# Binding a RelE/ParE family toxin with a minibinder

The target was a type II toxin-antitoxin system RelE/ParE family toxin from Eubacteriales.

Target sequence: MKLRYTPEARADVREMLEYIRETLKNPLAANRIAARLLESCSRLKDQPLMGATLAEKVGRETDLRYLISGKHIVFYRVEDDAVSVIRILDGRTNYMRVLFHEQN

Starting binder sequence: MNPILAELASQAKVFLPFLRDFFDDPDVPEEDVLEIMSIFKGFLNDFYRELKKHAKNSNEEDKEAYKDYKQFVSDVKDIVAKYFERRR

In silico complex, binder last:
């Protein structure tokens, strides 16, 4: 399958990489974290169902799946001929609000 | 091989498939490609800086790290060239 990134996911990758490098003050450690995350995303081409269903996690109807890499959660969708990465968000934030516009 | 250089070479093997997929996506605009390139120039600078720390060491393991770096730079250049060639 092909692997695609939505415009929002591309911005998430850029911001995540910049944030990790800025926060750690250690470029080598930042590169290691980035490599783990991007390797997990690349595996989706061959194992599109490796992540869990988001519907089960949140008890709502959605076709999104997710996988976890360190402090980040990769939200993605399996399509006919591609896997689309929808968002890459910090798991310590209110990512449900970002994904579903949760108002609580 | 120096453990830090071995790690950087291993990371290059992860970053290259990502870049290949990212640049091969027909929906990615030039601006996003340039922004990602800017970030990975940081990785290239990190790798080169560690290579320079070994500049006076002439063992075979250090030569392999230089080969890995050169190969990564060459592969990234090819990916970028193909992206812009297709866009023109």
């Amino acid at each position: 399958m092909k692997l695609r990134y939505t415009p929002e996911a591309r911005a998430d990758v850029r911001e995540m990489l910049e944030y990790i490098r800025e926060t750690l003050k250690n470029p080598l450690a930042a590169n290691r974290i980035a490599a783990r995350l991007l390797e997990s995303c690349s595996r989706l081409k061959d194992q599109p169902l490796m992540g869990a269903t988001l519907a089960e996690k949140v008890g709502r109807e959605t076709d999104l799946r997710y996988l976890i890499s360190g402090k980040h959660i990769v939200f993605y969708r399996v399509e006919d001929d591609a896997v689309s990465v929808i968002r890459i968000l910090d798991g310590r934030t209110n990512y449900m609000r970002v994904l579903f516009h949760e108002q609580n | 091989m120096n453990p830090i250089l071995a790690e950087l070479a291993s990371q290059a093997k992860v970053f290259l498939p990502f870049l290949r997929d990212f640049f091969d996506d027909p929906d990615v605009p030039e601006e996003d490609v340039l922004e990602i390139m800017s970030i990975f120039k940081g990785f290239l600078n990190d790798f080169y800086r560690e290579l320079k720390k070994h500049a006076k060491n002439s063992n075979e393991e250090d030569k392999e790290a230089y080969k890995d770096y050169k190969q990564f730079v060459s592969d990234v250049k090819d990916i970028v060239a193909k992206y812009f060639e297709r866009r023109r």

All structures and binding effects here are model predictions, and experiments might show otherwise.

## Helix 2 opposite the target's R21 and N31

Round 1 applied I4E/F43I to the starting binder, the first template, and probably made no real difference to predicted affinity. On binder helix 1, I4 had only grazed the target's L28, whereas glutamate rested against it. On helix 2, F43 had lain against the target's N31, and the smaller, branched isoleucine touched both N31 and R21. These added contacts brought no net benefit, and the template was unchanged.

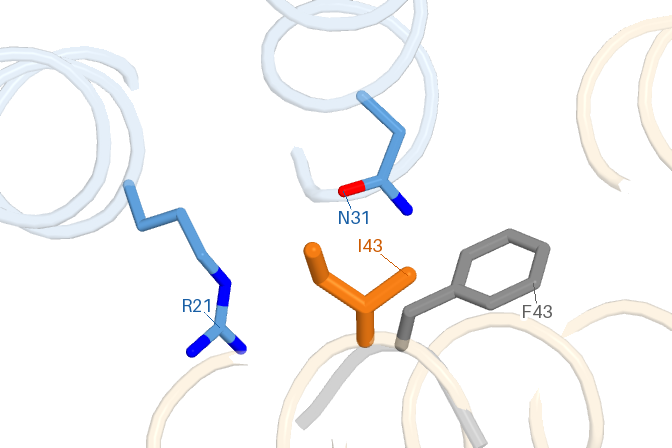
F43I beside the target's R21 and N31, with the old side chain in gray, the new one in orange and target residues in blue. Here and below, any dashes link polar atoms that lie close in one sampled model; the text goes by what most predictions agree on, which may be fewer bonds.

In round 2, the S38D/D46G variant seemed, in the model, to bind about as strongly as the template. Binder position 38 had no lasting contact with either side chain. D46 had formed a salt bridge with the target's R21 and a hydrogen bond to its N31, and glycine gave up both. Unless S38D compensated, those bonds were apparently dispensable here, perhaps because polar groups must shed water to form them. Neither replacement was kept.

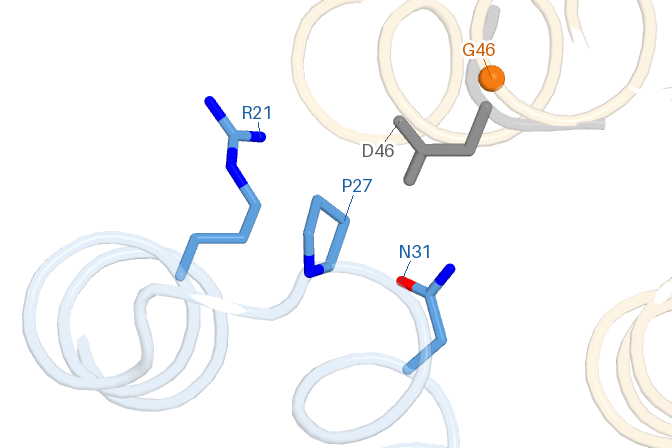
D46G with the target's R21, P27 and N31.

With G42D/I79V in place in round 3, predicted binding was stronger than for the template. Glycine on helix 2 had scarcely reached the target's R21, but aspartate lay against it and formed a salt bridge. The binder's F40 also settled against the target's L17. Position 79, on helix 3, had no steady contact before or after. The new charge pair was the likelier explanation, although the replacements were not separated. This variant became the template.

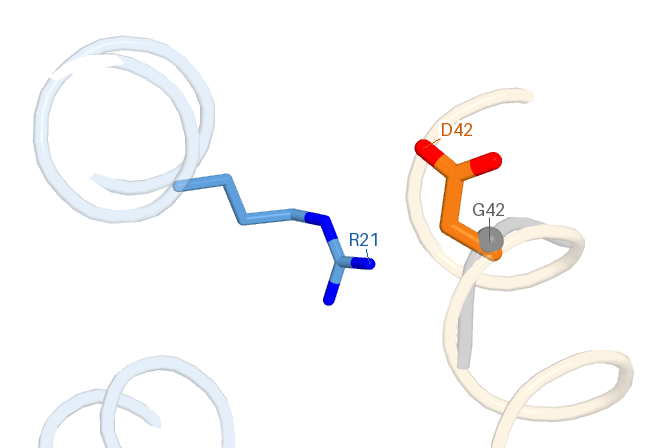
G42D with the target's R21.

## The surface around the target's Y5, R10 and R14

Round 4 introduced F18Y/D32F, and computed affinity fell sharply. F18, on binder helix 1, had nestled among the target's Y5, V13 and L38, while D32, on helix 2, had paired with the target's R10. The variant could not be placed reliably on the target, so its contacts were unknown. A hydroxyl in a largely nonpolar site and the removal of an acid beside arginine were both plausible costs. The template stood.

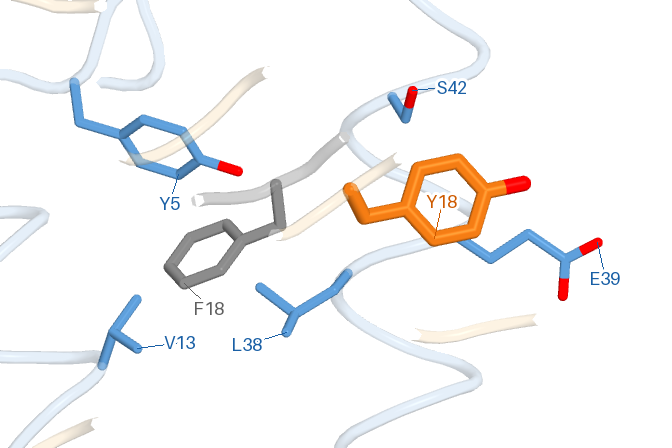
F18Y among the target's Y5, V13, L38, E39 and S42.

When D24K/D32R was applied in round 5, predicted binding went down. The binder's D24, on helix 1, had formed a salt bridge with the target's K2, which lysine could not replace. Arginine at binder position 32 lost the bridge to the target's R10 and brought a positive charge close to its R14. The binder's D25 picked up R10, but D21 and F22 lost some packing. Both charge reversals plausibly clashed with this basic surface, and both were discarded.

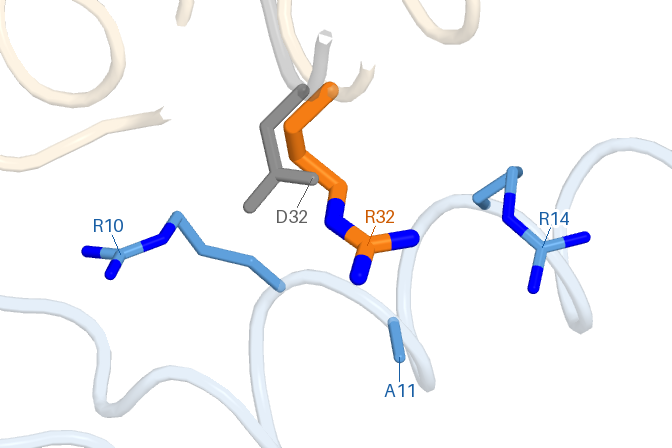
D32R near the target's R10, A11 and R14.

The E35D replacement of round 6 enhanced predicted affinity. On binder helix 2, glutamate and aspartate alike rested against the target's R14 and formed a salt bridge with it. Further along the helix, E50 gained a contact with the target's L28. Aspartate is one methylene shorter and may have held the same charge pair with less loss of flexibility, though the contacts did not establish this. E35D joined the template.

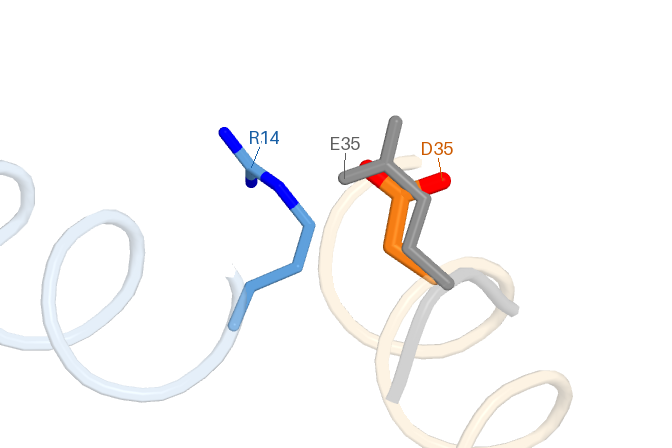
E35D with the target's R14.

## Along the face of helix 2

Round 7 combined F43I/Y48K, for a probable gain in predicted affinity. As before, the binder's I43 touched the target's R21 as well as N31, while position 48 had no steady contact as tyrosine or lysine. Nearby packing shifted: the binder's E7, F15 and D46 gained contacts with the target's L28, N31 and P27, respectively, and L8, F40 and D42 each lost one. Since F43I had brought no gain in round 1, with another partner and template, the credit could not be assigned. Both replacements were carried forward.

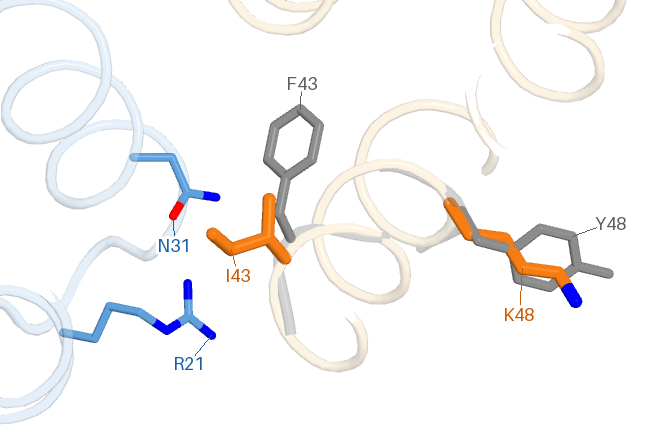
F43I/Y48K, with the target's R21 and N31.

The D32E variant of round 8 appeared to match the template in modelled binding. Glutamate preserved the salt bridge to the target's R10 but no longer packed against it, and the binder's D35 lost its bridge to the target's R14. Set beside rounds 4 and 5, this suggested that charge mattered more than exact length at position 32. The template retained aspartate.

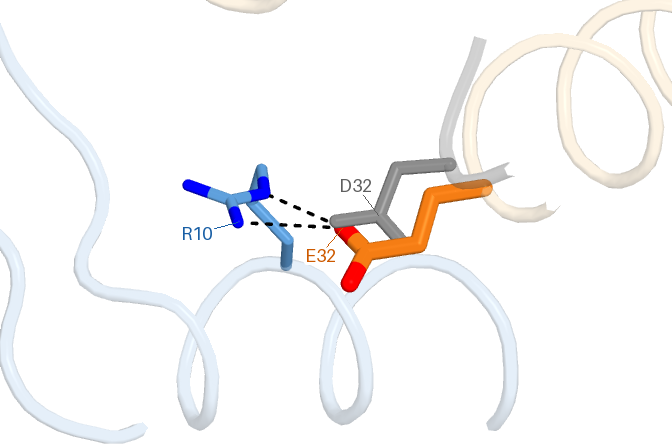
D32E with the target's R10.

With D32E/D46K in round 9, binding was predicted to be far weaker than for the template. The binder's E32 again paired with the target's R10. D46 had engaged the target's R21, P27 and N31; lysine kept only the P27 contact and hydrogen-bonded instead to the backbone of I20, R21 and T23. The binder's D42 paired with R21, but several helix 1 contacts disappeared. Because D32E alone had been neutral, suspicion fell on the lysine. The pair was set aside.

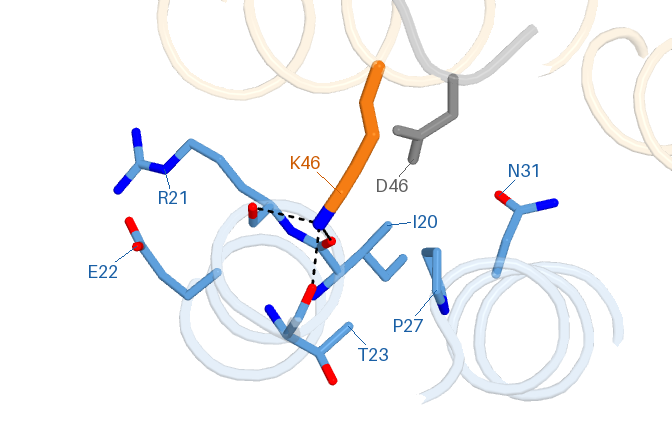
D46K with the target's I20, R21, E22, T23, P27 and N31.

Round 10 tested I36F, and computed affinity worsened. Isoleucine at this helix 2 position had leaned on the target's R14, whereas phenylalanine reached V13 and L17 as well. The wider contact did not explain the decline, though a rigid ring may have fitted poorly in a space suited to isoleucine. I36 stayed in the template.

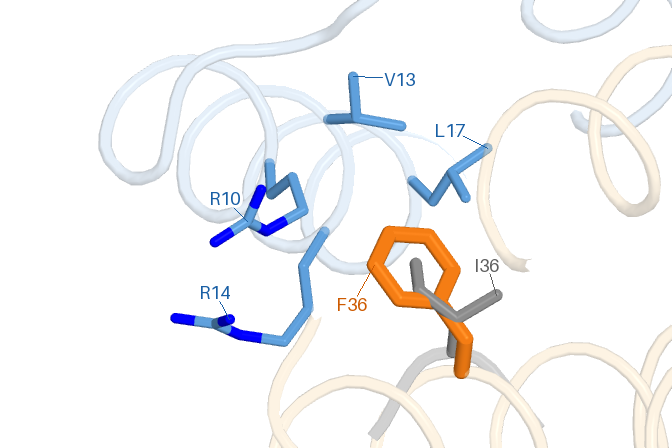
I36F against the target's R10, V13, R14 and L17.

When D46K was applied alone in round 11, predicted binding dropped steeply. Lysine again traded the bonds to the target's R21 and N31 side chains for backbone hydrogen bonds. The binder's L8 and Q11 gained contacts, but I43 came away from the target's N31, and V14 from its L38. Lysine was thus sufficient for a large loss. As glycine had been tolerated on the starting template, added length and positive charge near R21 seemed likelier causes than the missing aspartate. D46K was not adopted.

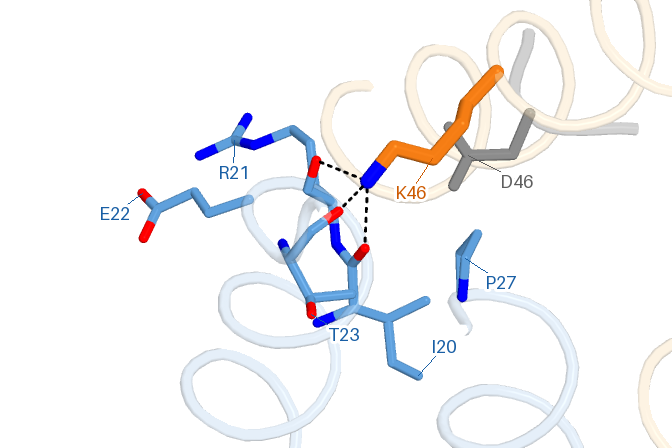
D46K with the target's I20, R21, E22, T23 and P27, the old binder being laid onto the new pose.

## Contacts spread across helices 1 and 2

The I4E/D32E pair of round 12 reduced predicted affinity. The binder's I4 now rested on the target's L28, and glutamate failed to hold that contact. E32 behaved as in round 8, keeping the target's R10 while the bridge from the binder's D35 lapsed. The comparison pointed to I4E, presumably through lost nonpolar packing. Its apparent harmlessness in round 1 fitted this reading, since I4 had then had little contact to lose. The template was unchanged.

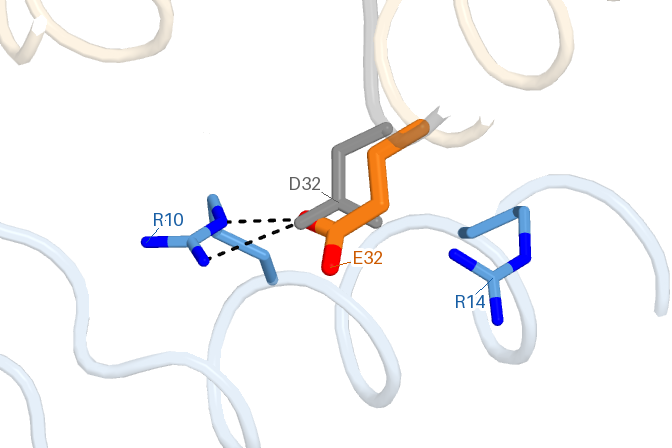
D32E near the target's R10 and R14.

Round 13 brought I36F/F40E, with a large predicted loss in affinity. The binder's F36 touched the target's V13 and L17 but left R14. F40, which had brushed the target's L17, became a glutamate with no steady contact, and the binder's F18 lost the target's V13. The decline exceeded that for I36F alone, so F40E probably added harm, perhaps by putting a charge where the binder's own helices needed nonpolar packing. Neither replacement was retained.

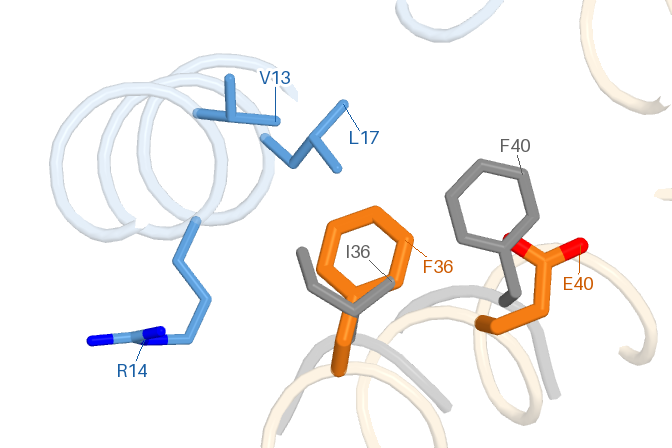
I36F/F40E with the target's V13, R14 and L17.

In round 14, the L16V/D46K variant seemed to bind much less strongly than the template in the model. Binder position 16, on helix 1, made no lasting contact in either form. K46 only skimmed the target's R21, and the binder's F15 and I43 both lost the target's N31. D42 paired with R21, but as in round 9 this did not rescue the design. The lysine could account for the result by itself, and the template stood.

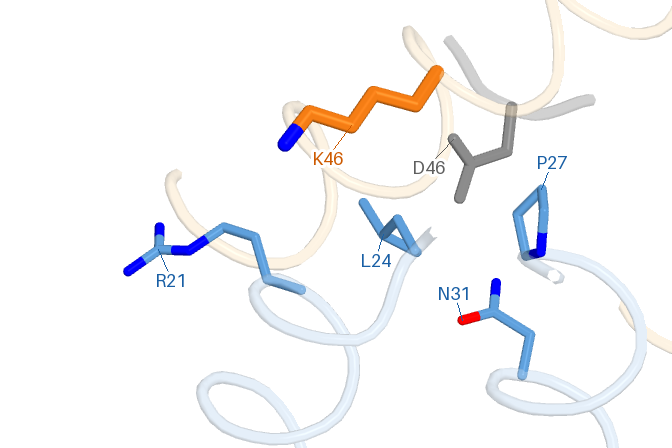
D46K near the target's R21, L24, P27 and N31.

With K13Q in round 15, predicted binding was about the same as for the template. Neither side chain at this helix 1 position held a contact with the target, although the binder's F22 gained one with the target's V13. Removing a positive charge outside the contact surface apparently mattered little, and the replacement was not kept.

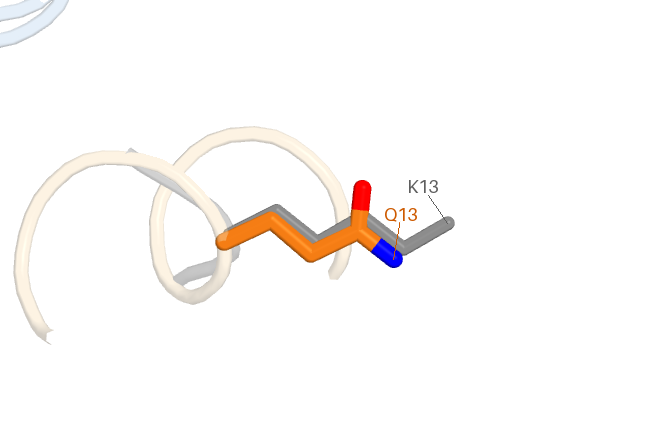
K13Q, with no target residue close enough to be drawn.

Round 16 introduced F40Y/D46Y, and computed affinity worsened greatly. At binder position 40, a faint contact with the target's L17 gave way to an equally faint one with N31. Y46 lay against the target's L24 and P27 but lost aspartate's bonds to R21 and N31. Among other shifts, the binder's I4, D35 and I43 each lost an interaction. Bulk at position 46 may have unseated the helix even without a positive charge, though F40Y could have contributed. The pair was discarded.

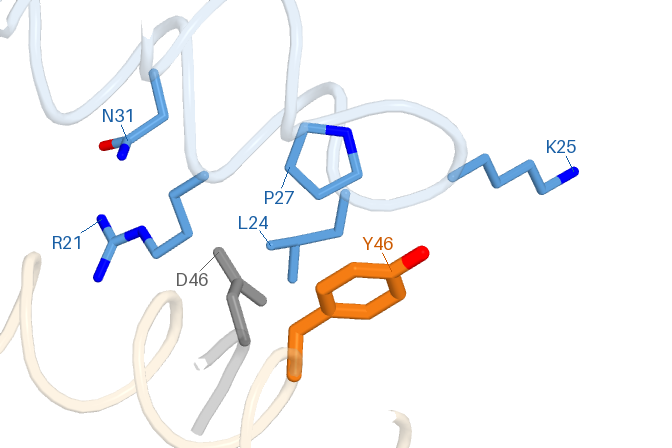
D46Y with the target's R21, L24, K25, P27 and N31.

When E7R/D24E was applied in round 17, predicted binding went down sharply. E7, on binder helix 1, had rested against the target's L28 and R32 and formed a salt bridge with the latter. Arginine put a like charge beside R32 instead. The binder's I4, F15 and D21 lost packing, while L8, F47 and E50 gained some. Position 24 had no steady contact in this template or the variant, so repulsion at position 7 was the more plausible cause. The template was retained.

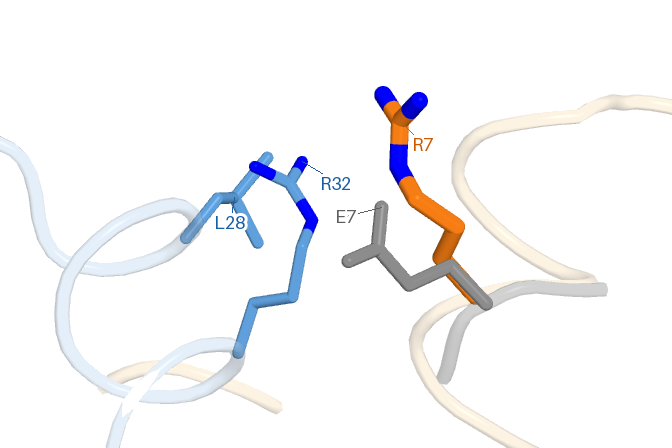
E7R beside the target's L28 and R32.

## What the target asked of a binder

The best design was the template from round 7, carrying E35D/G42D/F43I/Y48K/I79V. It had a confidently modelled interface and was predicted to bind far better than the starting binder.

Final binder sequence: MNPILAELASQAKVFLPFLRDFFDDPDVPEEDVLDIMSIFKDILNDFKRELKKHAKNSNEEDKEAYKDYKQFVSDVKDVVAKYFERRR

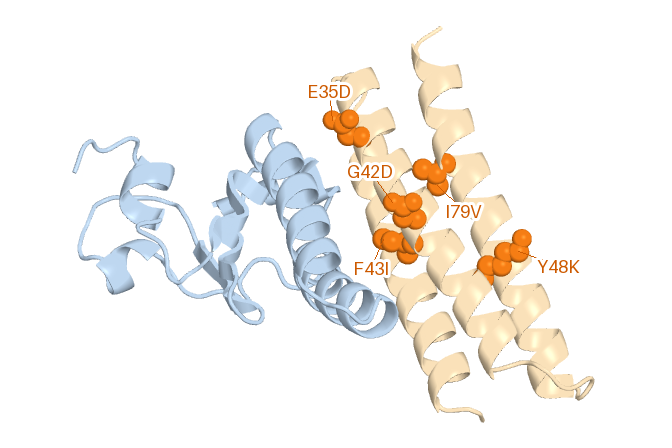
The final complex, with the target in pale blue, the binder in pale orange and the side chains that differ from the start as orange spheres.

The predictions favored a nonpolar center bordered by acids. On the binder, V14, F15, F18 and F22 covered the target surface around Y5, V13, A34, A35 and L38, though of these only F18 was varied. I4 rested on the target's L28, and I36, I39 and I43 lined the target's R14, L17, R21 and N31. Around them, the binder's E7, D21, D32, D35 and D46 paired with the target's R32, K45, R10, R14 and R21, respectively. Aspartate was preferred to glutamate at position 35, while either acid served at 32. Aspartate at 42 arrived with a predicted gain, but its bridge to R21 was not a steady feature of the final design.

The predictions argued against positive charges at binder positions 7, 32 and 46, bulky side chains at 36 and 46, and glutamate at 4 once that position packed on the target. Less certainly, they favored keeping phenylalanine at 18 and 40. Matching charge and side-chain size to each site was a better guide to predicted affinity than simply adding contacts.